# Helix by helix: a minibinder against a DUF6265 domain

## Where the starting design sits

The target is a DUF6265 domain-containing protein from Chryseobacterium, and the binder is a 94-residue helical minibinder. Everything below, structures and outcomes alike, is a prediction model's reading of the interface and not a laboratory result.

Target sequence: MKTKLILSAVLMTIFCSWTAKQNELEKMEWLIGTWKTQTPKGVLYETWTKKSNTEFQAKSYYLNKKDTIMFEFVRLVEKDQKLHYIVSVNGQHDEQPVDFVSTAVSNSTSLVFENPQNDFPQIITYKKIHKDSLIAEISGTMNGKKGKHAFPMKKIK

Starting binder sequence: DFVDELEEAFDSAGDDEAEEVVIRNFLRLRRFLSAGGEDGAAVYFLLLKYLQTDDYEELIEEAKEIIEDVKDNEEAVRVAKILLRLFEKEEKRQ

Co-folded model of the target and the binder:
Amino acid sequence: MKTKLILSAVLMTIFCSWTAKQNELEKMEWLIGTWKTQTPKGVLYETWTKKSNTEFQAKSYYLNKKDTIMFEFVRLVEKDQKLHYIVSVNGQHDEQPVDFVSTAVSNSTSLVFENPQNDFPQIITYKKIHKDSLIAEISGTMNGKKGKHAFPMKKIK
Amino acid sequence: DFVDELEEAFDSAGDDEAEEVVIRNFLRLRRFLSAGGEDGAAVYFLLLKYLQTDDYEELIEEAKEIIEDVKDNEEAVRVAKILLRLFEKEEKRQ
């Protein structure tokens, strides 16, 4: 009797864990591809690739007439039912990755990542407008001054 | 001194190369300005705006406001002066 109850409790725990654990990153597969922002100074590209069911990666870079600048590398990682937007910046000595964590207000088409300890930004948002259109935005406070910058992007595959 | 290095590169560039000097140094500018107090933040936000617009009249006006109201970082304001010169050159080339 006691052994059967213990086994039932273990199975229920395993089954609930399996059914409660949904892949939050799988809801974000619409990010996969190449996105672009045309600007007067050049073109900003952001290319998202799927590395696993728990990790996407992005490279962002800027093309003007004469130069290509790799701005950022991003790992989007699912941990403990949250998404982690982990940013590395190329070309700078002593650069540390910065981890922005998804907030409770995030959903499958409106992602909000936060790091209150970062200088700027503290908030990164991705809002899906259409299947091939998004607005990325950075915002927060740097040294007492507020800033907000939006990057409307179109998917070019 | 990074600002001295940037200014020398900018002064040595032809008018058609001035923009490249700033863009080539963007990540260094980001690092320098993000650590640069209230003036650093203002100049960094001006730099971000520069990347997304060719409204040089607006950019010039904003740069002048930063330069006229120095708060806590004269070296960051020196970068604003370099950007102002860039904006004035680019406006003339339009």

The starting design laid helices 2 and 3 across the target's strands, with the start of helix 4 at one edge. On helix 2, the binder's I23, F26 and L27 covered a nonpolar patch that included the target's I69, F71 and V89. Charged neighbors framed it: binder E20 paired with target K66, R30 with E72, and R31 with E95. On helix 3, binder A41 and Y44 rested against target M142, while F45 reached F120 and the K145–G147 stretch. Farther along, Y50 and Y56 met target K41, and Q52 hydrogen-bonded to the backbone of A150.

## Helix 3 against the M142 and K145 strand

The first variant combined F45V and Y50V. In the starting design, F45 packed against target F120, K145, K146 and G147; Y50 lay on K41 and also hydrogen-bonded to it through its backbone. Binding strength for the F45V/Y50V variant was predicted to be far lower than for the running best, so the starting design stayed in place. The binder shifted, V45 kept F120 and picked up M142, and V50 had only marginal contact with K41. A likely contributor is size: valine is much smaller than phenylalanine and covers less of this surface.

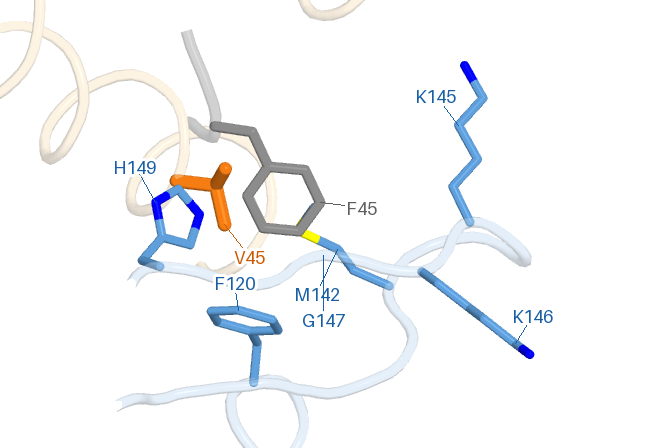
Close-up of F45V, with the old side chain in gray, the new one in orange and target residues F120, M142, K145, K146, G147 and H149 in blue. Only one of the repeated predictions is pictured each time, with dashes for its possible hydrogen bonds; the text counts only contacts that most of the models share.

The next variant carried R28K, A41R and L51K. R28 had no steady contact with the target, A41 packed on M142, and L51 hydrogen-bonded to T39 through its backbone. Relative to the running best, these changes made the binder a far poorer predicted binder of the target, and the starting design was kept. The model could not settle on a reliable placement, so no new contacts can be read. One possible reason is that a long side chain at position 41 is hard to fit where small A41 had sat close to M142.

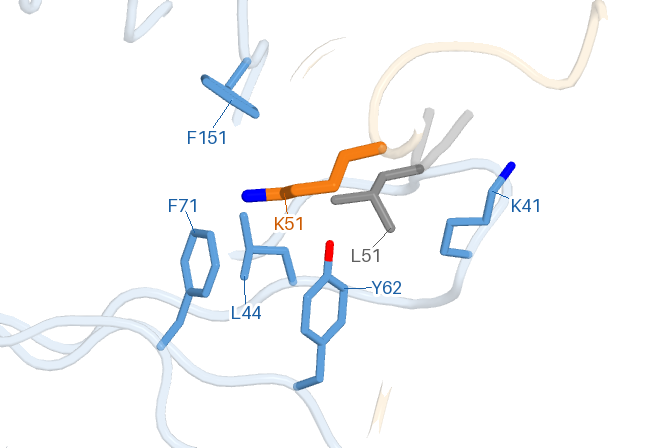
Close-up of L51K, with target residues K41, L44, Y62, F71 and F151.

Position 51 changed again in the D16E, K49I and L51F variant, this time to an aromatic residue. D16 had no steady target contact, K49 only grazed H149, and L51 still made its backbone hydrogen bond to T39. The takeaway for D16E/K49I/L51F was that predicted binding deteriorated badly, and the starting design remained the running best. F51 did pack against target K41 and Y62, but the T39 hydrogen bond was gone, and so were the contacts of G37 with N143 and A42 with K145. A41 moved from M142 to D119. The contacts do not show which change was responsible.

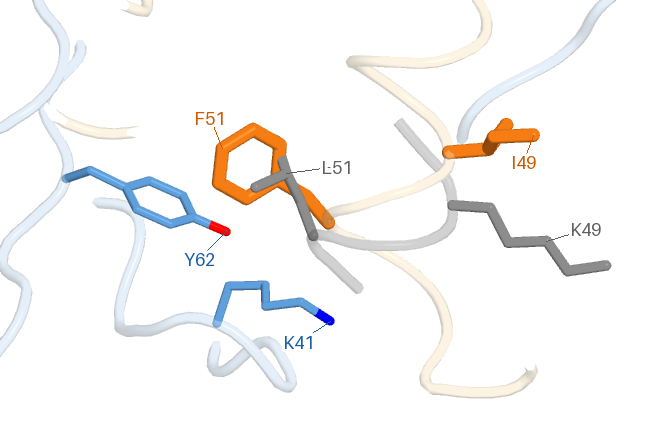
Close-up of L51F and K49I, with target residues K41 and Y62.

In the R28H, G37N and F45H variant, R28 again started without a steady contact. G37 donated or accepted nothing through a side chain, having none, but its backbone hydrogen-bonded to N143; F45 held its place over F120 and K145–G147. With R28H/G37N/F45H, the predicted affinity of the binder for the target stayed about where it was, and the starting design was still the one carried forward. The pose shifted, N37 made a backbone hydrogen bond to D119, and H45 packed on M142 and H149 while hydrogen-bonding to H149. Histidine is both aromatic and polar, which may be how it made up for the lost phenylalanine contacts.

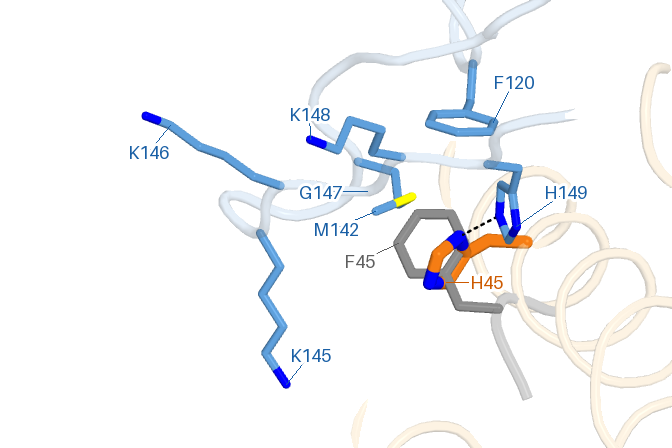
Close-up of F45H, with target residues F120, M142, K145, K146, G147, K148 and H149.

## Helix 2 over the nonpolar patch

Attention now moves to L27, which packed on target F71 and V89 from helix 2. It was changed in L27P, alongside L48Y on helix 3, where L48 had packed on H149. Binding strength for the L27P/L48Y variant was predicted to be lower than for the running best, which did not change. Y48 gained a hydrogen bond to E72 and packed on I138, H149 and F151, yet P27 touched only I69. Proline disrupts the regular hydrogen bonding of a helix, a plausible cost here that the new tyrosine contacts did not offset.

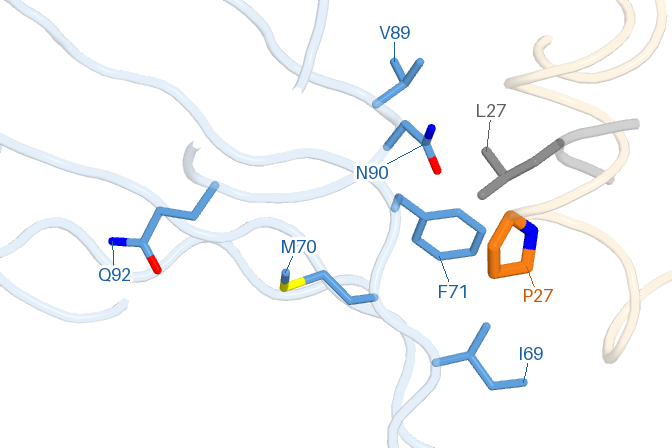
Close-up of L27P, with target residues I69, M70, F71, V89, N90 and Q92.

L48Y appeared again in the next variant, joined by R31H and A41M. R31 had formed a salt bridge with target E95, A41 had packed on M142, and L48 on H149. Relative to the running best, R31H/A41M/L48Y made the binder a far poorer predicted binder, and the starting design was retained. Once more the model gave no dependable placement. Histidine is mostly uncharged at neutral pH, so weaker pairing with E95 may have contributed, though the three changes cannot be separated.

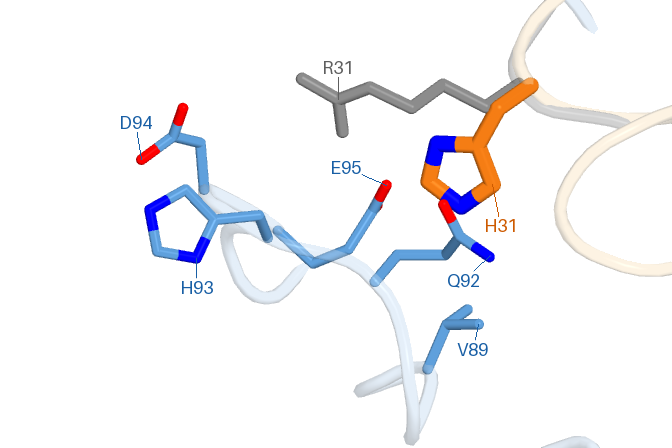
Close-up of R31H, laid onto the earlier design's pose, with target residues V89, Q92, H93, D94 and E95.

The L27F, L33N and L48Q variant put an aromatic side chain at position 27. L27 had packed on F71 and V89, L33 had only brushed N143, and L48 had packed on H149. The takeaway for L27F/L33N/L48Q was that predicted binding deteriorated, so the starting design continued as the running best. F27 sat against V89 and N90, N33 had no steady contact, and Q48 stayed on H149. Elsewhere, binder E65 gained a salt bridge with K145, while A41 left M142 for D119 and F120. The larger ring at position 27 exchanged nonpolar F71 for polar N90, which may be part of the loss.

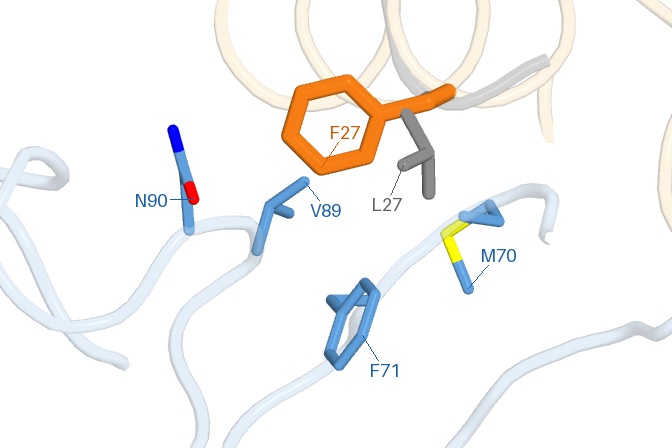
Close-up of L27F, with the old binder laid onto the new pose and target residues M70, F71, V89 and N90.

## The turn between helices and the two ends of helix 3

L33 lies near the end of helix 2, where it had only slight contact with N143. It was changed in L33H, together with F45A, which replaced the phenylalanine resting on F120, K145, K146 and G147. With L33H/F45A, the predicted affinity of the binder for the target fell a long way, and the starting design held its position. H33 packed on F120 and its side chain hydrogen-bonded to that residue's backbone, but A45 was left with M142 alone. Alanine's small size probably left much of the F45 surface uncovered, in line with the valine variant.

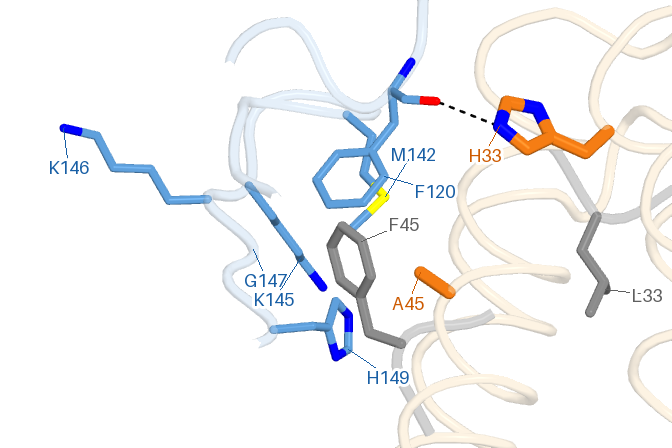
Close-up of F45A and L33H, with target residues F120, M142, K145, K146, G147 and H149.

Another variant paired L33F with D54S. D54, in the loop after helix 3, had packed on target P40. Binding strength for the L33F/D54S variant was predicted to be lower than for the running best, and neither change was kept. F33 found no steady contact, and S54 made only marginal contact with P40 and K41. Binder E38 did gain packing and a hydrogen bond at N143. Serine is shorter than aspartate, so it may simply have reached the loop less well.

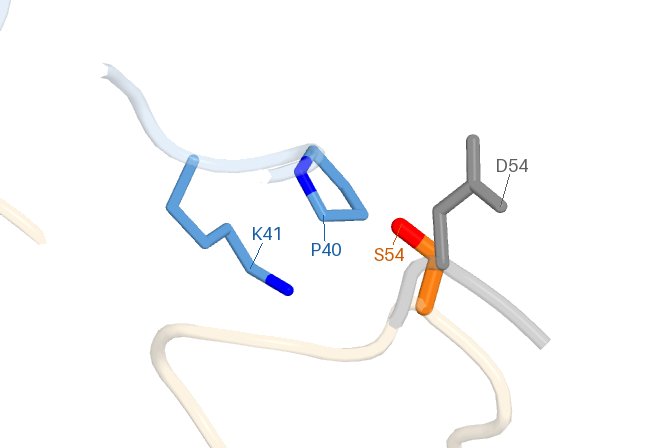
Close-up of D54S, with target residues P40 and K41.

The following variant had three changes on helix 3: E38Q, F45Y and Q52F. E38 had lightly touched N143 and K145, F45 had packed on F120 and K145–G147, and the side chain of Q52 had hydrogen-bonded to the backbone of A150. Relative to the running best, E38Q/F45Y/Q52F made the binder a far better predicted binder of the target, and it became the new running best. Q38 hydrogen-bonded to D119 and to the backbone of N143. Y45 packed on F120, M142, G147 and K148 and hydrogen-bonded to the backbone of K148. F52 packed among T39, L44, Y62, F71, H149 and F151. A nonpolar aromatic ring suits that largely nonpolar group better than an amide does, but the changes came together and the credit cannot be divided.

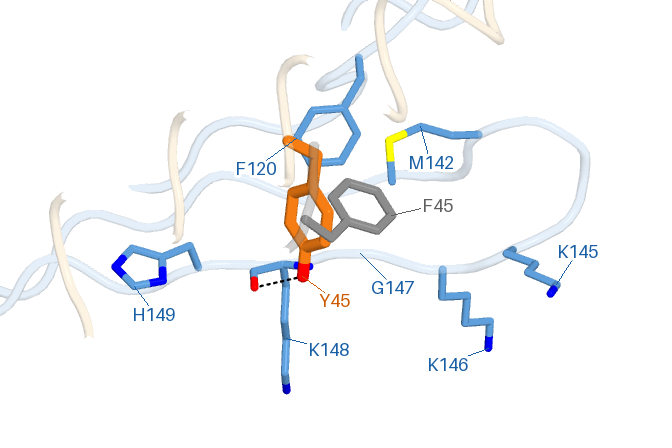
Close-up of F45Y, with target residues F120, M142, K145, K146, G147, K148 and H149.

## Positions 42, 45, 50 and 52 on helix 3

Starting from that design, one variant made A42V, Y45M and F52R. A42 now packed on M142, while Y45 and F52 had the broad contacts just described. The takeaway for A42V/Y45M/F52R was that predicted binding deteriorated sharply, and the running best was unchanged. V42 touched M142 and N143, and M45 still covered F120, M142, G147 and H149. R52 hydrogen-bonded to H149 and the backbone of A150, but of F52's packing partners it kept only F151. Placing a charged side chain in a mostly nonpolar setting is a reasonable explanation, though not an isolated one.

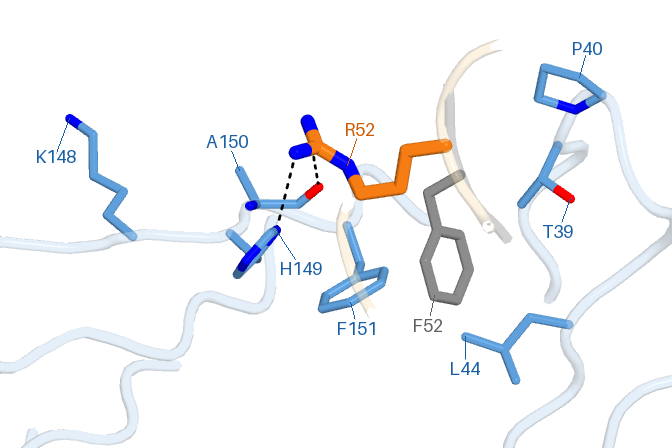
Close-up of F52R, with target residues T39, P40, L44, K148, H149, A150 and F151.

A42 changed again in A42Q, together with Y50A. A42 packed on M142; Y50 packed on K41 and made a backbone hydrogen bond to it. With A42Q/Y50A, the predicted affinity of the binder for the target rose, and this variant became the running best. Q42 kept M142 and added packing and a hydrogen bond at N143. A50 gave up the tyrosine packing but kept the backbone hydrogen bond, while binder E19 formed a salt bridge with K41. Glutamine's polar end is a good match for the polar side chain of N143, which may have helped, although Y50A was not tested apart from it.

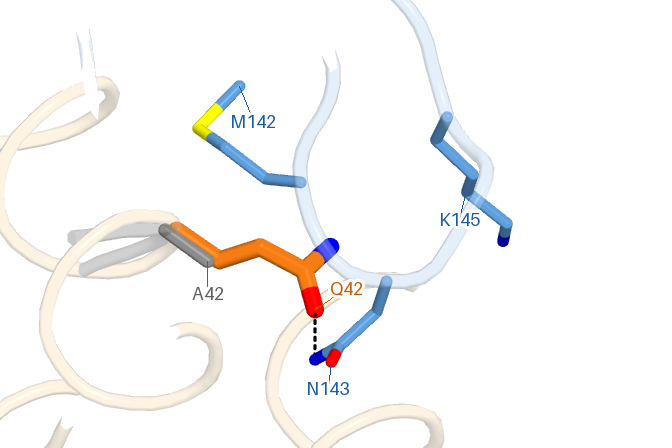
Close-up of A42Q, with target residues M142, N143 and K145.

The next variant brought together L27F, Q42L and F52Q. In this pose L27 packed on I69, Q42 held M142 and N143, and F52 filled its nonpolar surroundings. Binding strength for the L27F/Q42L/F52Q variant was predicted to be lower than for the running best, which was kept. F27 spread over I69, M70, F71 and V89, and L42 packed on M142, N143 and K145 without the hydrogen bond to N143. Q52 hydrogen-bonded to H149 and the backbone of A150, yet packed only on F151. The loss of nonpolar contact at position 52 is a likely factor.

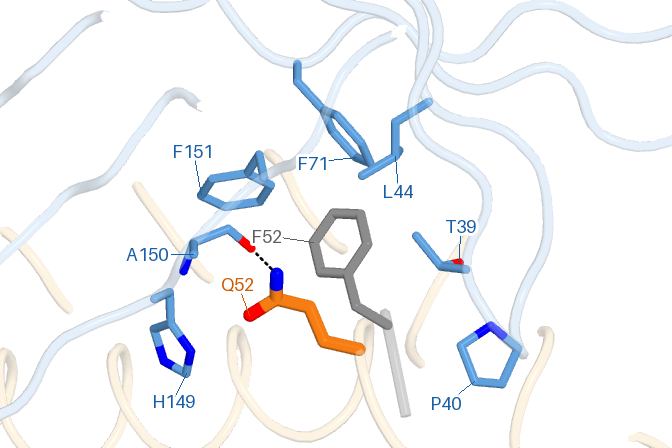
Close-up of F52Q, with target residues T39, P40, L44, F71, H149, A150 and F151.

## The rim and the charged edge of helix 2

Three scattered positions changed in L29S, L47F and D54N. L29 and L47 had no steady target contact, and D54 packed on P40. Relative to the running best, L29S/L47F/D54N made the binder a roughly equivalent predicted binder, so the running best was left as it was. S29 only grazed N90, F47 still met nothing, and N54 hydrogen-bonded to K41. Two of the three sites offered little contact to lose, which may account for the small effect.

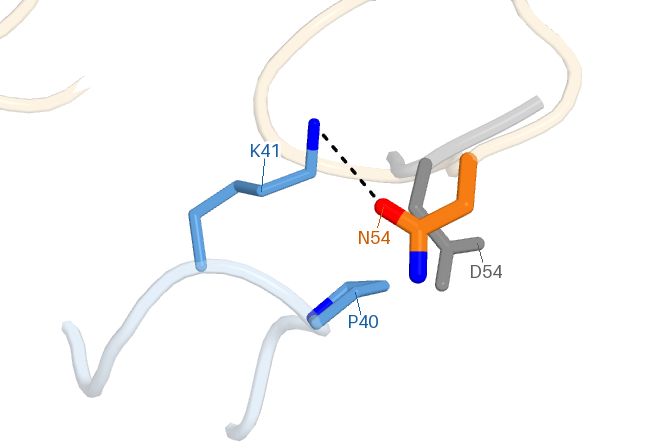
Close-up of D54N, with target residues P40 and K41.

R28L, R30L and S34K all fell on helix 2. R28 had no steady contact, R30 packed on E72 and V89 and formed a salt bridge with E72, and S34 lightly touched D119. The takeaway for R28L/R30L/S34K was that predicted binding deteriorated severely, and the running best stood. No trustworthy placement emerged, so the new contacts are unknown. Leucine cannot pair with the charge on E72, a probable part of the cost.

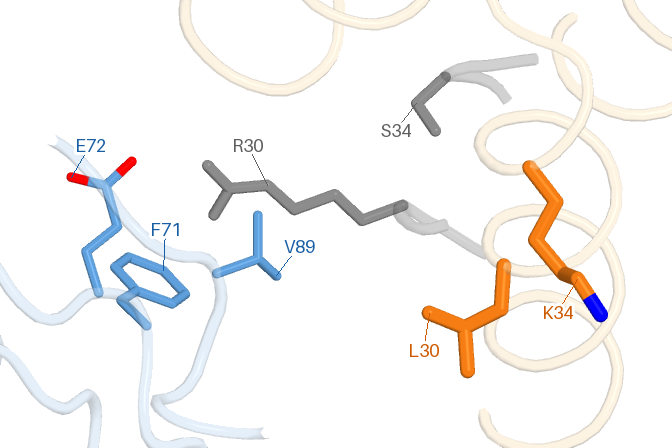
Close-up of R30L and S34K, laid onto the earlier design's pose, with target residues F71, E72 and V89.

## The final design

The overall best was the A42Q/Y50A variant, built on E38Q/F45Y/Q52F. It was predicted to bind far better than the starting design.

Final binder sequence: DFVDELEEAFDSAGDDEAEEVVIRNFLRLRRFLSAGGQDGAQVYYLLLKALFTDDYEELIEEAKEIIEDVKDNEEAVRVAKILLRLFEKEEKRQ

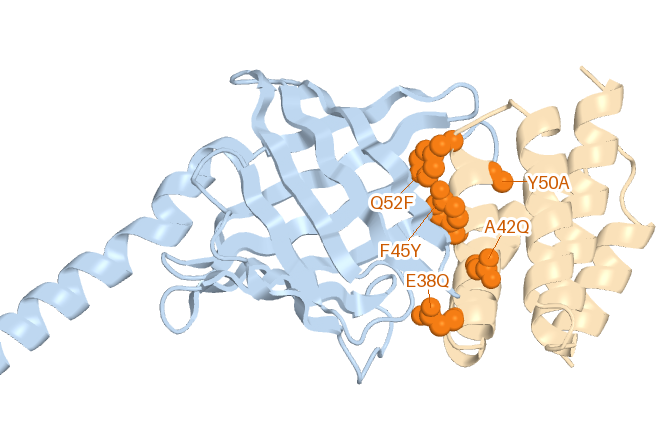
The whole final complex, with the target in pale blue, the binder in pale orange and the side chains that differ from the start as orange spheres.

## What this target wants from a binder

The predictions favor a nonpolar core with polar and charged contacts around it. At position 52, phenylalanine among L44, Y62, F71 and F151 was favored; arginine and glutamine accompanied losses, always alongside other changes. Position 45 seems to want an aromatic side chain: tyrosine was in the best design and histidine held level, while valine, alanine and methionine appeared in much weaker variants. On helix 2, I23, F26 and L27 supply nonpolar cover, and neither proline nor phenylalanine at 27 came with a gain.

Around that core, the predictions favor glutamine at 38 and 42, facing D119 and N143, and positive charge at R30, facing E72. E19 and E20 suit K41 and K66. Small A41 is best left small, since both variants with a longer side chain there lost a reliable placement. Position 50 tolerated alanine in the final setting. Because nearly every test combined changes, these remain preferences to check one at a time.